An aspartate set among leucines on a helix is the most distinctive residue of this site, with arginines and lysines lying to one side. The target is a tyrosine-type recombinase/integrase from Serratia, possibly just one domain of it, and the binder is a nanobody. Every structure and binding effect described here is computed, not measured.

Target sequence: MSTATILKVCEFYISFVKISIKMLPHAWIYPIDKRRNPKKIIARFTFNSRAEVQRERLNLDDSLLIRAAANSQAVWVGLSMDLALVTGQRVSDISSLKWSDIHDGRVWVTQQKTNARLAIPVDLELVSAGLKLDAVLSRCKVACGECETVLASHLRSALSPSTISMGFTKARKDSGLSWSRPPSFHELRSLSARLYSKEKEGDFAQRLLGHKTAEMTAKYQDDRGNNWVNV

Starting nanobody: QVQLVESGGGLVQAGGSLRLSCAASGFTDSIRASWWYRQAPGKEREWVAAINRANGKSWYADSVKGRFTISRDNAKNTVYLQMNSLKPEDTAVYYCNVHPGGGGDDTNSYWGQGTQVTVSA

This is the structural model for those sequences.
């Protein structure tokens, strides 16, 4: 019976359940990287940005409203969005992520679709969205401390990718935002990449998504031959 | 020039009410959503309320639900926070925040200077 127990009861739950909406001031996030990927320099294309809603693109403003609407549902709905946005991972990888995959200060992901192996530091922060990975994981732990998976239902069972996607869809509808082709949960990954591309240098966003580049191949040949990408 | 200006803060007795305003000027894109945050001394900034500016739907932190109401007047480009049944723990600097929506830069965020709210016991 210790301070750790006391910390986990009320302070962790109240603070961490709500912290996903809490945002750091973004005034100090300025254009960080003019020399992004050397392959493509072409900035933005806006051929029909004004004719209708976005091309199913999810911007940060809308994601934060959807996240706020998720608070009306089971806690895993919002946590799944937080985890997707801060880690950049697909719904299938988030749904299957286990606590045993988190050790040595990293989240170890083998992407189901591509078999890319990633080691994501738990201190990763997405400042634009006010998310810290370790804080998100702590909130997941409070929500279901005895589950095998990081995300779990109120019945302590793993969540399927389709269940997570449906929770997002309900939150999106509850937000009252409109699109001609509404964004799916997958759009959180695209948003994550765009936000990290502005916050981090080099090929960070590509590495986080598990995409290989010629620069990445040359840079990480000394990864001890085990094929894990340090993010 | 883009600007957010909060007003309406002050000193009030517990159980009292205040109405905060956040006036936006200089934005070329329509503002689709607005937020209120607060920060007490020595604590992290925390979210208080959010509003969809188009349809008026709103959401609240549990600590203020039922006591605070966020609203908007799009003709004045202004968002309000009506705070009722104030408690000493509501003492903080209150900030409004917007992210320009639509086809703009996803990472741009604008904050006001904040307005002090002090609730005495």
């Amino acid at each position: 019976m210790s301070t750790a127990t006391i910390l986990k009861v009320c302070e962790f739950y109240i603070s961490f359940v709500k912290i996903s909406i809490k945002m750091l001031p973004h005034a100090w996030i300025y254009p960080i990287d003019k020399r992004r990927n050397p392959k493509k320099i072409i900035a933005r294309f806006t051929f029909n940005s004004r004719a209708e809603v976005q091309r199913e693109r999810l911007n940060l403003d809308d994601s934060l409203l959807i996240r706020a609407a998720a608070n009306s549902q089971a806690v895993w709905v919002g946590l799944s969005m937080d985890l997707a946005l801060v880690t950049g991972q697909r719904v299938s990888d988030i749904s299957s992520l286990k606590w045993s995959d988190i050790h040595d200060g990293r989240v170890w992901v083998t992407q189901q679709k591509t078999n890319a192996r990633l080691a994501i530091p738990v201190d990763l922060e997405l400042v634009s969205a006010g998310l810290k990975l370790d804080a998100v994981l702590s909130r997941c732990k409070v929500a279901c401390g005895e589950c095998e998976t990081v995300l779990a239902s109120h019945l302590r069972s793993a969540l399927s990718p389709s269940t997570i996607s449906m929770g997002f869809t309900k939150a999106r509808k509850d937000s009252g935002l409109s699109w001609s082709r509404p964004p799916s949960f997958h759009e959180l990954r695209s948003l994550s990449a765009r936000l990290y591309s502005k916050e981090k240098e080099g090929d960070f966003a590509q590495r986080l998504l598990g995409h290989k580049t010629a620069e990445m191949t040359a840079k990480y040949q000394d990864d001890r031959g085990n094929n894990w990408v340090n993010v | 020039q883009v600007q957010l200006v909060e007003s309406g803060g002050g000193l009030v007795q517990a159980g009292g009410s205040l109405r905060l305003s956040c006036a936006a000027s200089g934005f070329t894109d329509s503002i689709r959503a607005s937020w209120w945050y607060r920060q007490a001394p020595g604590k992290e900034r925390e979210w208080v309320a959010a509003i969809n500016r188009a349809n008026g739907k709103s959401w609240y932190a549990d600590s203020v639900k039922g006591r605070f109401t966020i609203s908007r007047d799009n003709a004045k480009n202004t968002v309000y926070l009506q705070m009722n049944s104030l408690k000493p723990e509501d003492t903080a600097v209150y900030y409004c925040n917007v992210h320009p929506g639509g086809g703009g830069d996803d990472t741009n965020s604008y904050w006001g200077q904040g307005t002090q709210v002090t609730v005495s016991a």

That aspartate is the target's Asp61. Numbering is sequential along each chain and follows no antibody scheme.

Trial 1. Should I expect Arg32→Trp to leave binding intact, or change it? The binder's Arg32, in CDR1, forms a salt bridge with the target's Asp62.

Result: Predicted binding changes greatly, for the worse, and the starting design stays. The variant cannot be placed reliably on the target. A bulky, neutral ring probably cannot stand in for a charge partner.

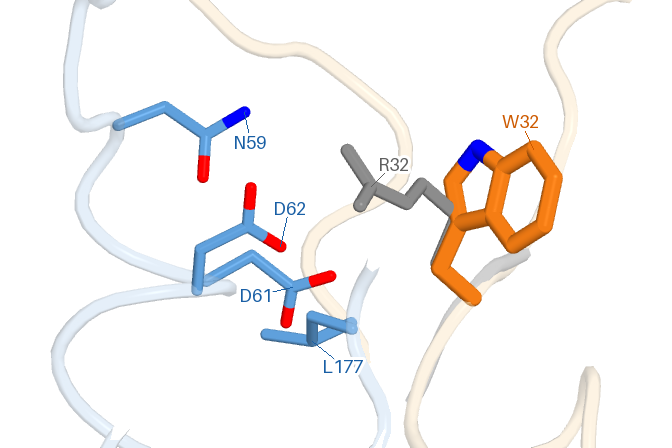
Arg32→Trp overlaid on the earlier pose near target Asp61 and Asp62, with the old side chain gray, the new one orange and target residues blue. Here and below, any dashes link polar atoms that lie close in one sampled model; some don't hold up in repeat predictions, and the text doesn't count them.

Trial 2. Would you expect Gly101→Asp to loosen the binder's hold? This CDR3 glycine only grazes the target's Asn59 and Asp61.

Result: Yes, the predicted hold loosens sharply, so the substitution is dropped. No dependable binding arrangement emerges. Repulsion between the new carboxylate and the target's Asp61 is a plausible cause.

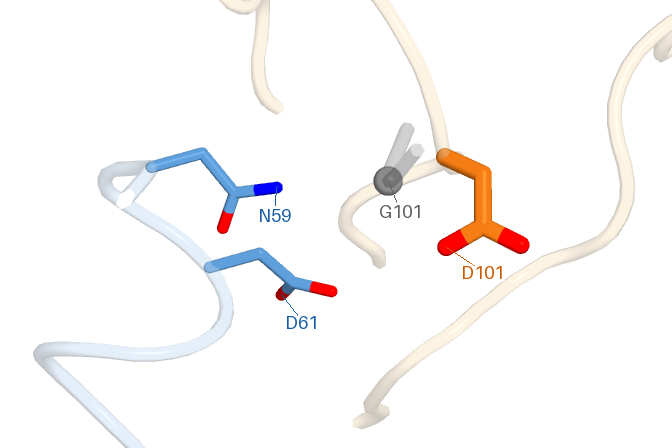
Gly101→Asp overlaid on the earlier pose, with target Asn59 and Asp61.

Trial 3. Would Thr107→Arg be an affinity-maturing change? The binder's Thr107, in CDR3, rests against the target's Leu195 and Lys198.

Result: No, it badly erodes predicted affinity and is discarded. The variant's position on the target is uncertain. Arginine is probably too long for this spot, and it would bring positive charge toward the target's Lys198.

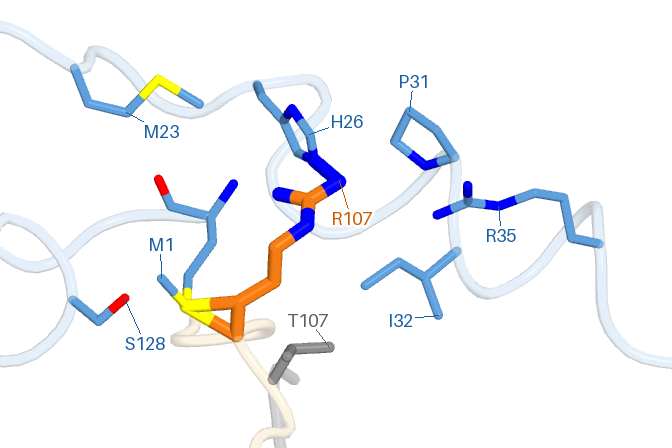
Thr107→Arg, with target residues including Met23, His26, Arg35 and Ser128.

Trial 4. How does Ala33→Gly + Gly102→Ala fare against the starting design? Ala33 in CDR1 touches the target's Leu65, and the backbone of Gly102 in CDR3 hydrogen-bonds to the target's Asn59.

Result: It fares far better in the prediction and becomes the best design so far. The backbones of the binder's Gly33 and Arg32 now hydrogen-bond to the target's Asp61. Ala102 has no lasting contact, and the binder's Trp59 leaves the target's Leu65. Removing a methyl group may let CDR1 settle around the aspartate, but neither substitution is tested alone, so the credit belongs to the pair.

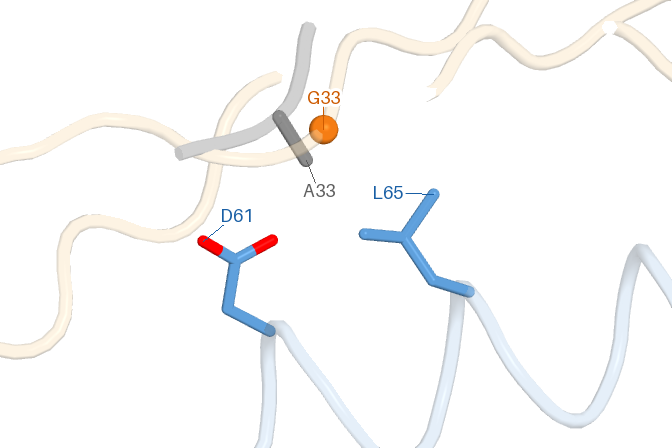
Ala33→Gly, with target Asp61 and Leu65.

Trial 5. Is there any binding penalty from Gly104→Glu? This CDR3 glycine just brushes the target's Arg57.

Result: None is predicted, and no bonus either, so glycine stays. The glutamate also just brushes that arginine, while the binder's Asp105 loses its salt bridge to the target's Lys198. Opposite charges that lie close without pairing seem to add little.

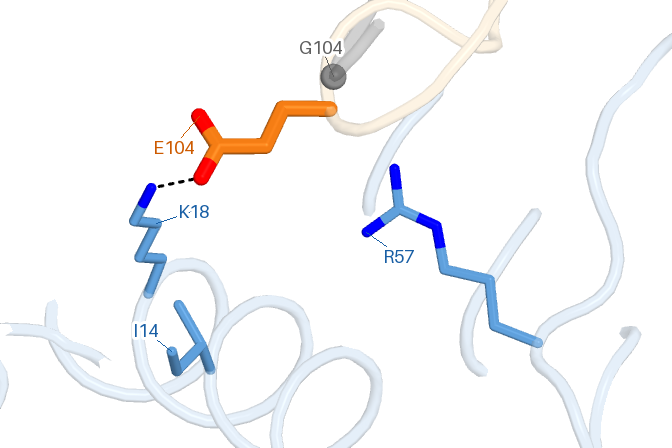
Gly104→Glu, with target Ile14, Lys18 and Arg57.

Trial 6. Would you keep Asp106→Trp or drop it? In CDR3, Asp106 forms a salt bridge with the target's Arg194, lies against its Asn59 and shares a backbone-to-backbone hydrogen bond with its Leu60.

Result: Drop it; predicted binding suffers. The tryptophan leans on the target's Arg194 and Lys198 instead. The binder also loses the salt bridges from Glu44 to target Lys132 and from Asp105 to target Lys198, and its Trp35 parts from target Asp61. Extra surface apparently does not repay the lost polar anchoring.

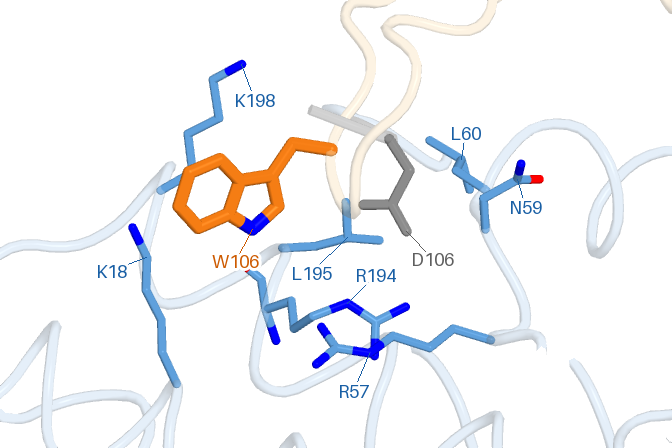
Asp106→Trp, with target Arg57, Asn59, Leu60, Arg194 and Lys198.

Trial 7. Should I expect His99→Tyr to preserve binding, or alter it? His99, in CDR3, nestles against the target's Leu60, Asp61 and Leu64.

Result: It alters predicted binding, much for the worse, and histidine stays. Tyrosine still meets Leu60 and Asp61 but not Leu64, and the binder shifts on the target. Gone are the backbone hydrogen bonds from binder Arg32 to target Asp61 and from binder Asp106 to target Leu60, along with the Glu44 salt bridge. The larger ring probably pushes the binder out of its seat.

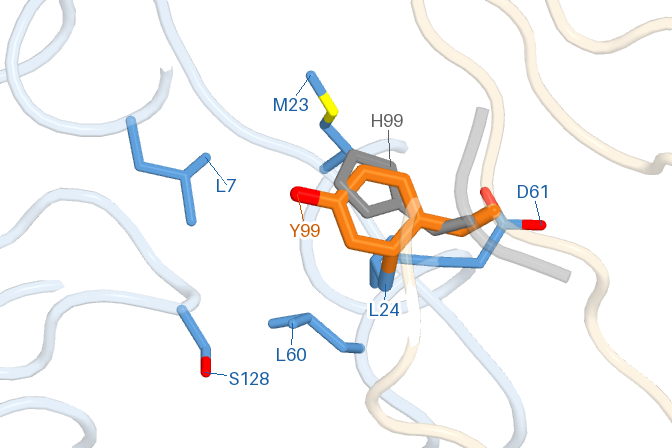
His99→Tyr, with the old binder overlaid on the new pose and target Leu60, Asp61 and Ser128 drawn.

Trial 8. Would you expect Trp59→His to loosen the hold? The binder's Trp59, in CDR2, covers the target's Ala68, Ala69 and Ser175.

Result: Yes, the modelled hold loosens, so tryptophan remains. Histidine reaches the alanines but not Ser175, and a new hydrogen bond from binder Asn55 to the backbone of target Gly176 does not compensate. Such short target side chains likely suit a broad, nonpolar ring.

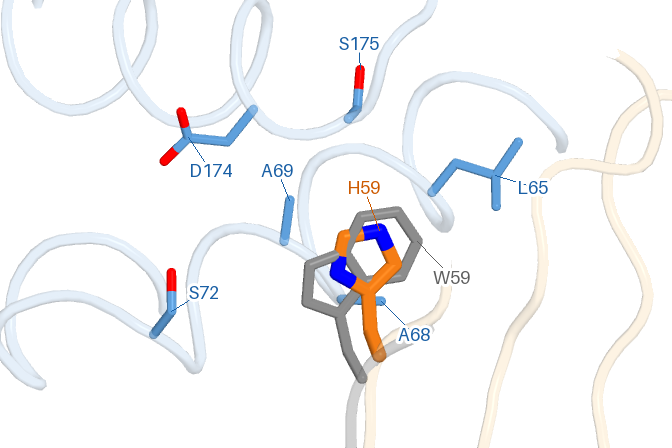
Trp59→His, with target Leu65, Ala68, Ala69 and Ser175.

Trial 9. Would Gly101→Val count as affinity maturation? In the best design so far, this CDR3 glycine has no persistent contact with the target.

Result: Yes, predicted affinity improves, and valine is carried forward. It rests against the target's Asn59. Unlike the aspartate tried here, it adds bulk without putting negative charge near the target's Asp61, and its branching may also steady a glycine-rich loop.

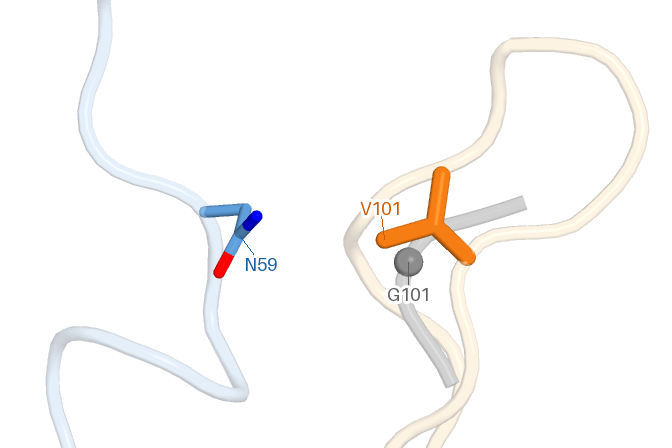
Gly101→Val, with target Asn59.

Trial 10. How does Gly104→Glu compare with the best design so far, now that Val101 is present? The backbone of the binder's Gly104 here hydrogen-bonds to the target's Arg57.

Result: It fares about equally in the prediction and is not adopted. Glutamate keeps the same hydrogen bond, which needs no particular side chain and may explain the indifference.

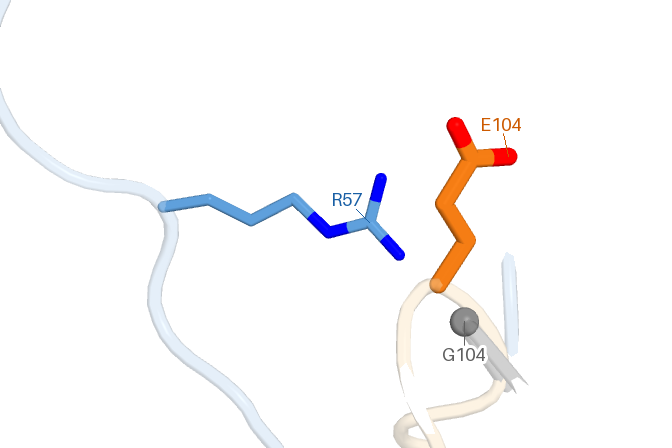
Gly104→Glu, with target Arg57.

Trial 11. Does Asp106→Asn carry a binding penalty? The binder's Asp106 now forms salt bridges with the target's Arg57 and Arg194, besides touching its Asn59 and bonding to its Leu60 backbone.

Result: Yes, a penalty is predicted, and aspartate stays. Asparagine retains only the Asn59 contact. Binder Asp105 also loses target Lys198, and binder Thr107 loses target Arg194. Since asparagine has nearly the same shape, this result and the tryptophan one point to the negative charge as what matters.

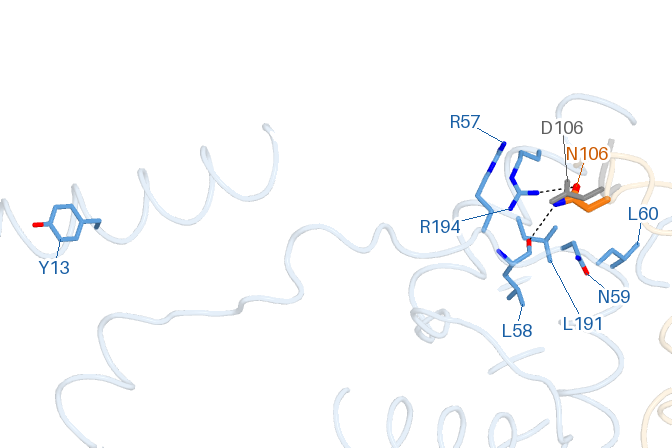
Asp106→Asn, with target Arg57, Asn59, Leu60 and Arg194.

Trial 12. Would you keep Thr28→Met or drop it? Thr28, in CDR1, makes no lasting contact with the target.

Result: Keep it; predicted binding improves, making this the best design so far. Methionine makes no lasting contact either, and the binder's Val101 comes away from the target's Asn59. The contacts do not explain the gain.

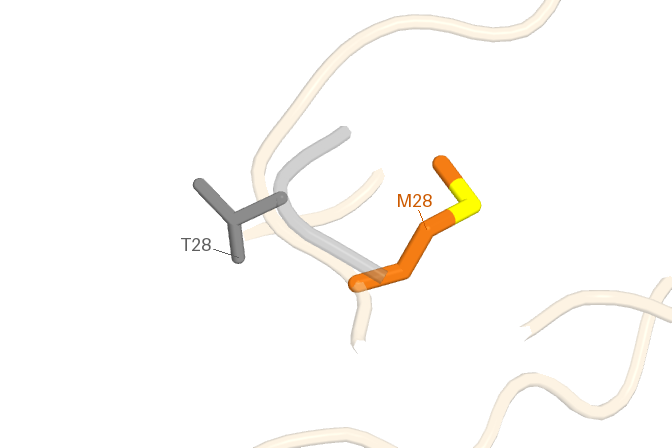
Thr28→Met, with no target residue near enough to draw.

Trial 13. Should I expect binding to stay as it is with Arg32→Pro, or to change? The binder's Arg32 now lies against the target's Asp61, hydrogen-bonds to it through the backbone and keeps its salt bridge to Asp62.

Result: Expect a large predicted change for the worse; arginine stays. No trustworthy complex emerges. Proline lacks the positive charge, as tryptophan does, and it also has no backbone NH to offer an aspartate, so both losses may contribute.

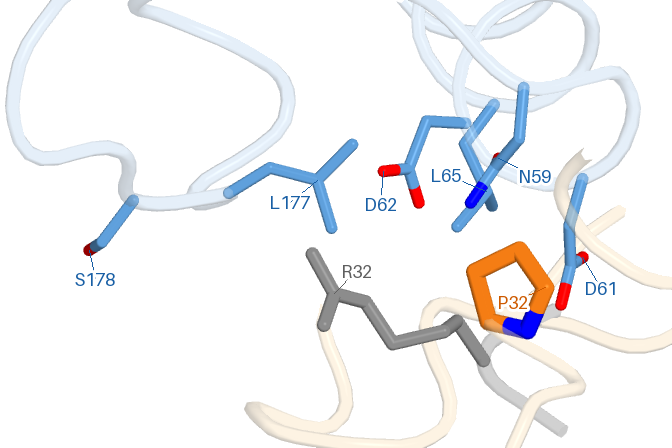
Arg32→Pro overlaid on the earlier pose, with target Asp61, Asp62 and Leu177.

Trial 14. Would you expect Asn52→Leu + Val101→Gly to loosen the hold? Asn52 in CDR2 touches the target's Leu65 and hydrogen-bonds to the backbone of its Ser175, while Val101 in CDR3 only skims the target's Asn59.

Result: Yes, the predicted hold is far looser, and neither substitution is kept. The binder's placement becomes unreliable. Leucine cannot make the asparagine's side-chain hydrogen bond, and glycine undoes an earlier gain, but their shares of the loss cannot be separated.

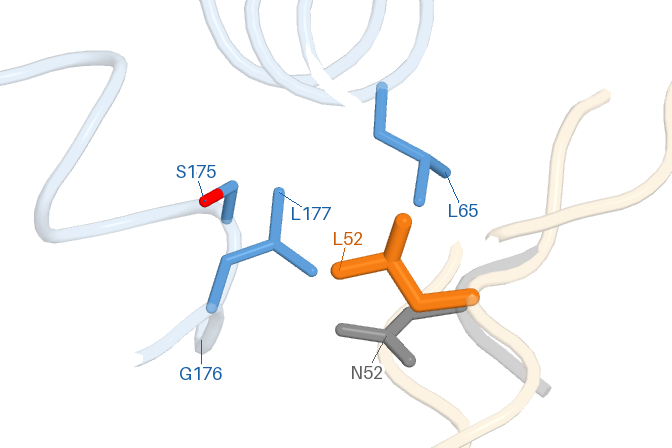
Asn52→Leu overlaid on the earlier pose, with target Leu65, Ser175, Gly176 and Leu177.

Trial 15. Is Ser109→Gln an affinity-maturing change? Ser109, in CDR3, sits against the target's Ser128 and hydrogen-bonds to its backbone.

Result: No, it erodes predicted affinity and is set aside. Glutamine keeps the hydrogen bond but not the close fit, while binder Arg32 gains contact with target Leu177 and binder Val101 with target Asn59. A short side chain may fit better here, though the contacts account for the loss only in part.

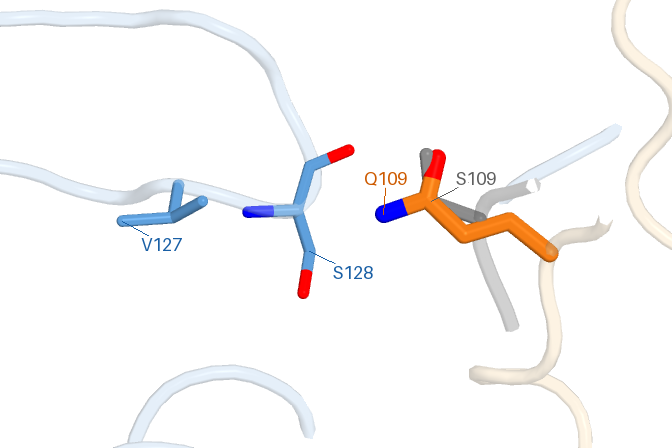
Ser109→Gln, with target Val127 and Ser128.

Trial 16. How does Asn55→Gln + Thr107→Asp fare against the best design so far? Asn55 in CDR2 lightly touches the target's Ser175 and Gly176. Thr107 in CDR3 rests on the target's Arg194 and Leu195 and hydrogen-bonds to its Lys198.

Result: It fares far worse in the prediction, and both are dropped. The variant has no convincing position on the target. A carboxylate may sit poorly against the target's Leu195 despite the positive charges nearby, but the glutamine could also be responsible.

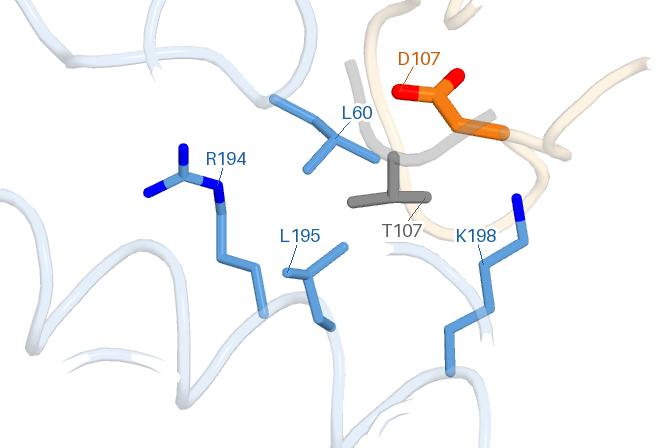
Thr107→Asp overlaid on the earlier pose, with target Leu60, Arg194, Leu195 and Lys198.

Trial 17. Any binding penalty from Thr107→Ser? It removes just a methyl group from the threonine that meets the target's Arg194, Leu195 and Lys198.

Result: Yes, there is a predicted penalty, so threonine stays. Serine makes only glancing contact with the target's Leu60, Ser128, Leu195 and Lys198. Binder Ser109 loses its close fit to target Ser128, although binder Val101 regains target Asn59. Taken with the arginine and aspartate variants, this suggests a spot for a compact, uncharged side chain whose methyl group fills space by the leucine.

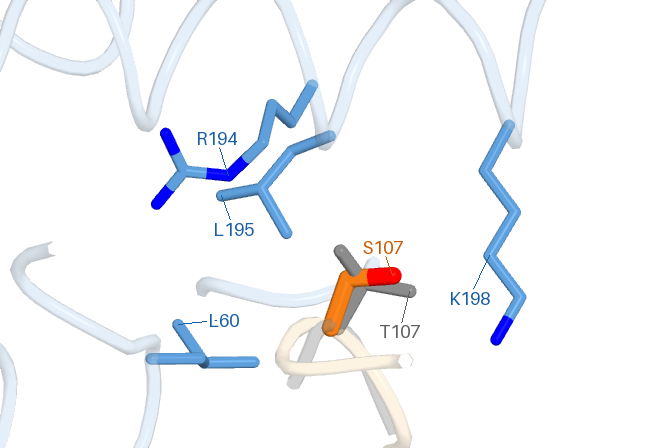
Thr107→Ser, with target Leu60, Arg194, Leu195 and Lys198.

The best design overall comes from trial 12 and carries Thr28→Met + Ala33→Gly + Gly101→Val + Gly102→Ala. It is predicted to bind far better than the starting nanobody, and its modelled interface is a confident one.

Final nanobody: QVQLVESGGGLVQAGGSLRLSCAASGFMDSIRGSWWYRQAPGKEREWVAAINRANGKSWYADSVKGRFTISRDNAKNTVYLQMNSLKPEDTAVYYCNVHPVAGGDDTNSYWGQGTQVTVSA

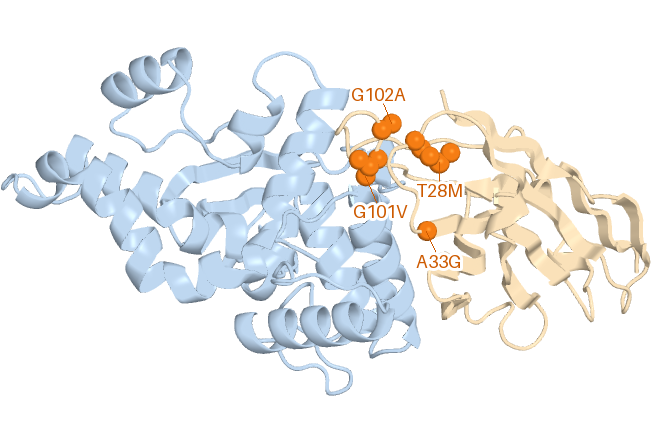
The whole final complex, with the target pale blue, the binder pale orange and side chains that differ from the start as orange spheres.

What does this target want from a binder? At its Asp61 and Asp62, the predictions favor a CDR1 that offers backbone hydrogen bonds and a positive charge, as Arg32 and Gly33 do, with Gly33 supported only alongside Ala102. Over the neighboring leucines and alanines they favor well-fitted rings: histidine at binder position 99 and tryptophan at 59. The binder's Trp35 and Asn52 also sit on this helix, though neither is varied alone.

At the target's Arg57, Arg194, Leu195 and Lys198, the predictions favor a negative charge at binder position 106 and threonine's methyl and hydroxyl at 107, with a small serine at 109 against target Ser128. Valine at binder position 101 and methionine at 28 help for less evident reasons, and position 104 accepts glycine or glutamate.

The predictions argue against losing the charge at binder positions 32 or 106, enlarging 99 or 109, shrinking 59 or 107, and placing aspartate at 101 or arginine at 107, where each would lie near a like charge on the target.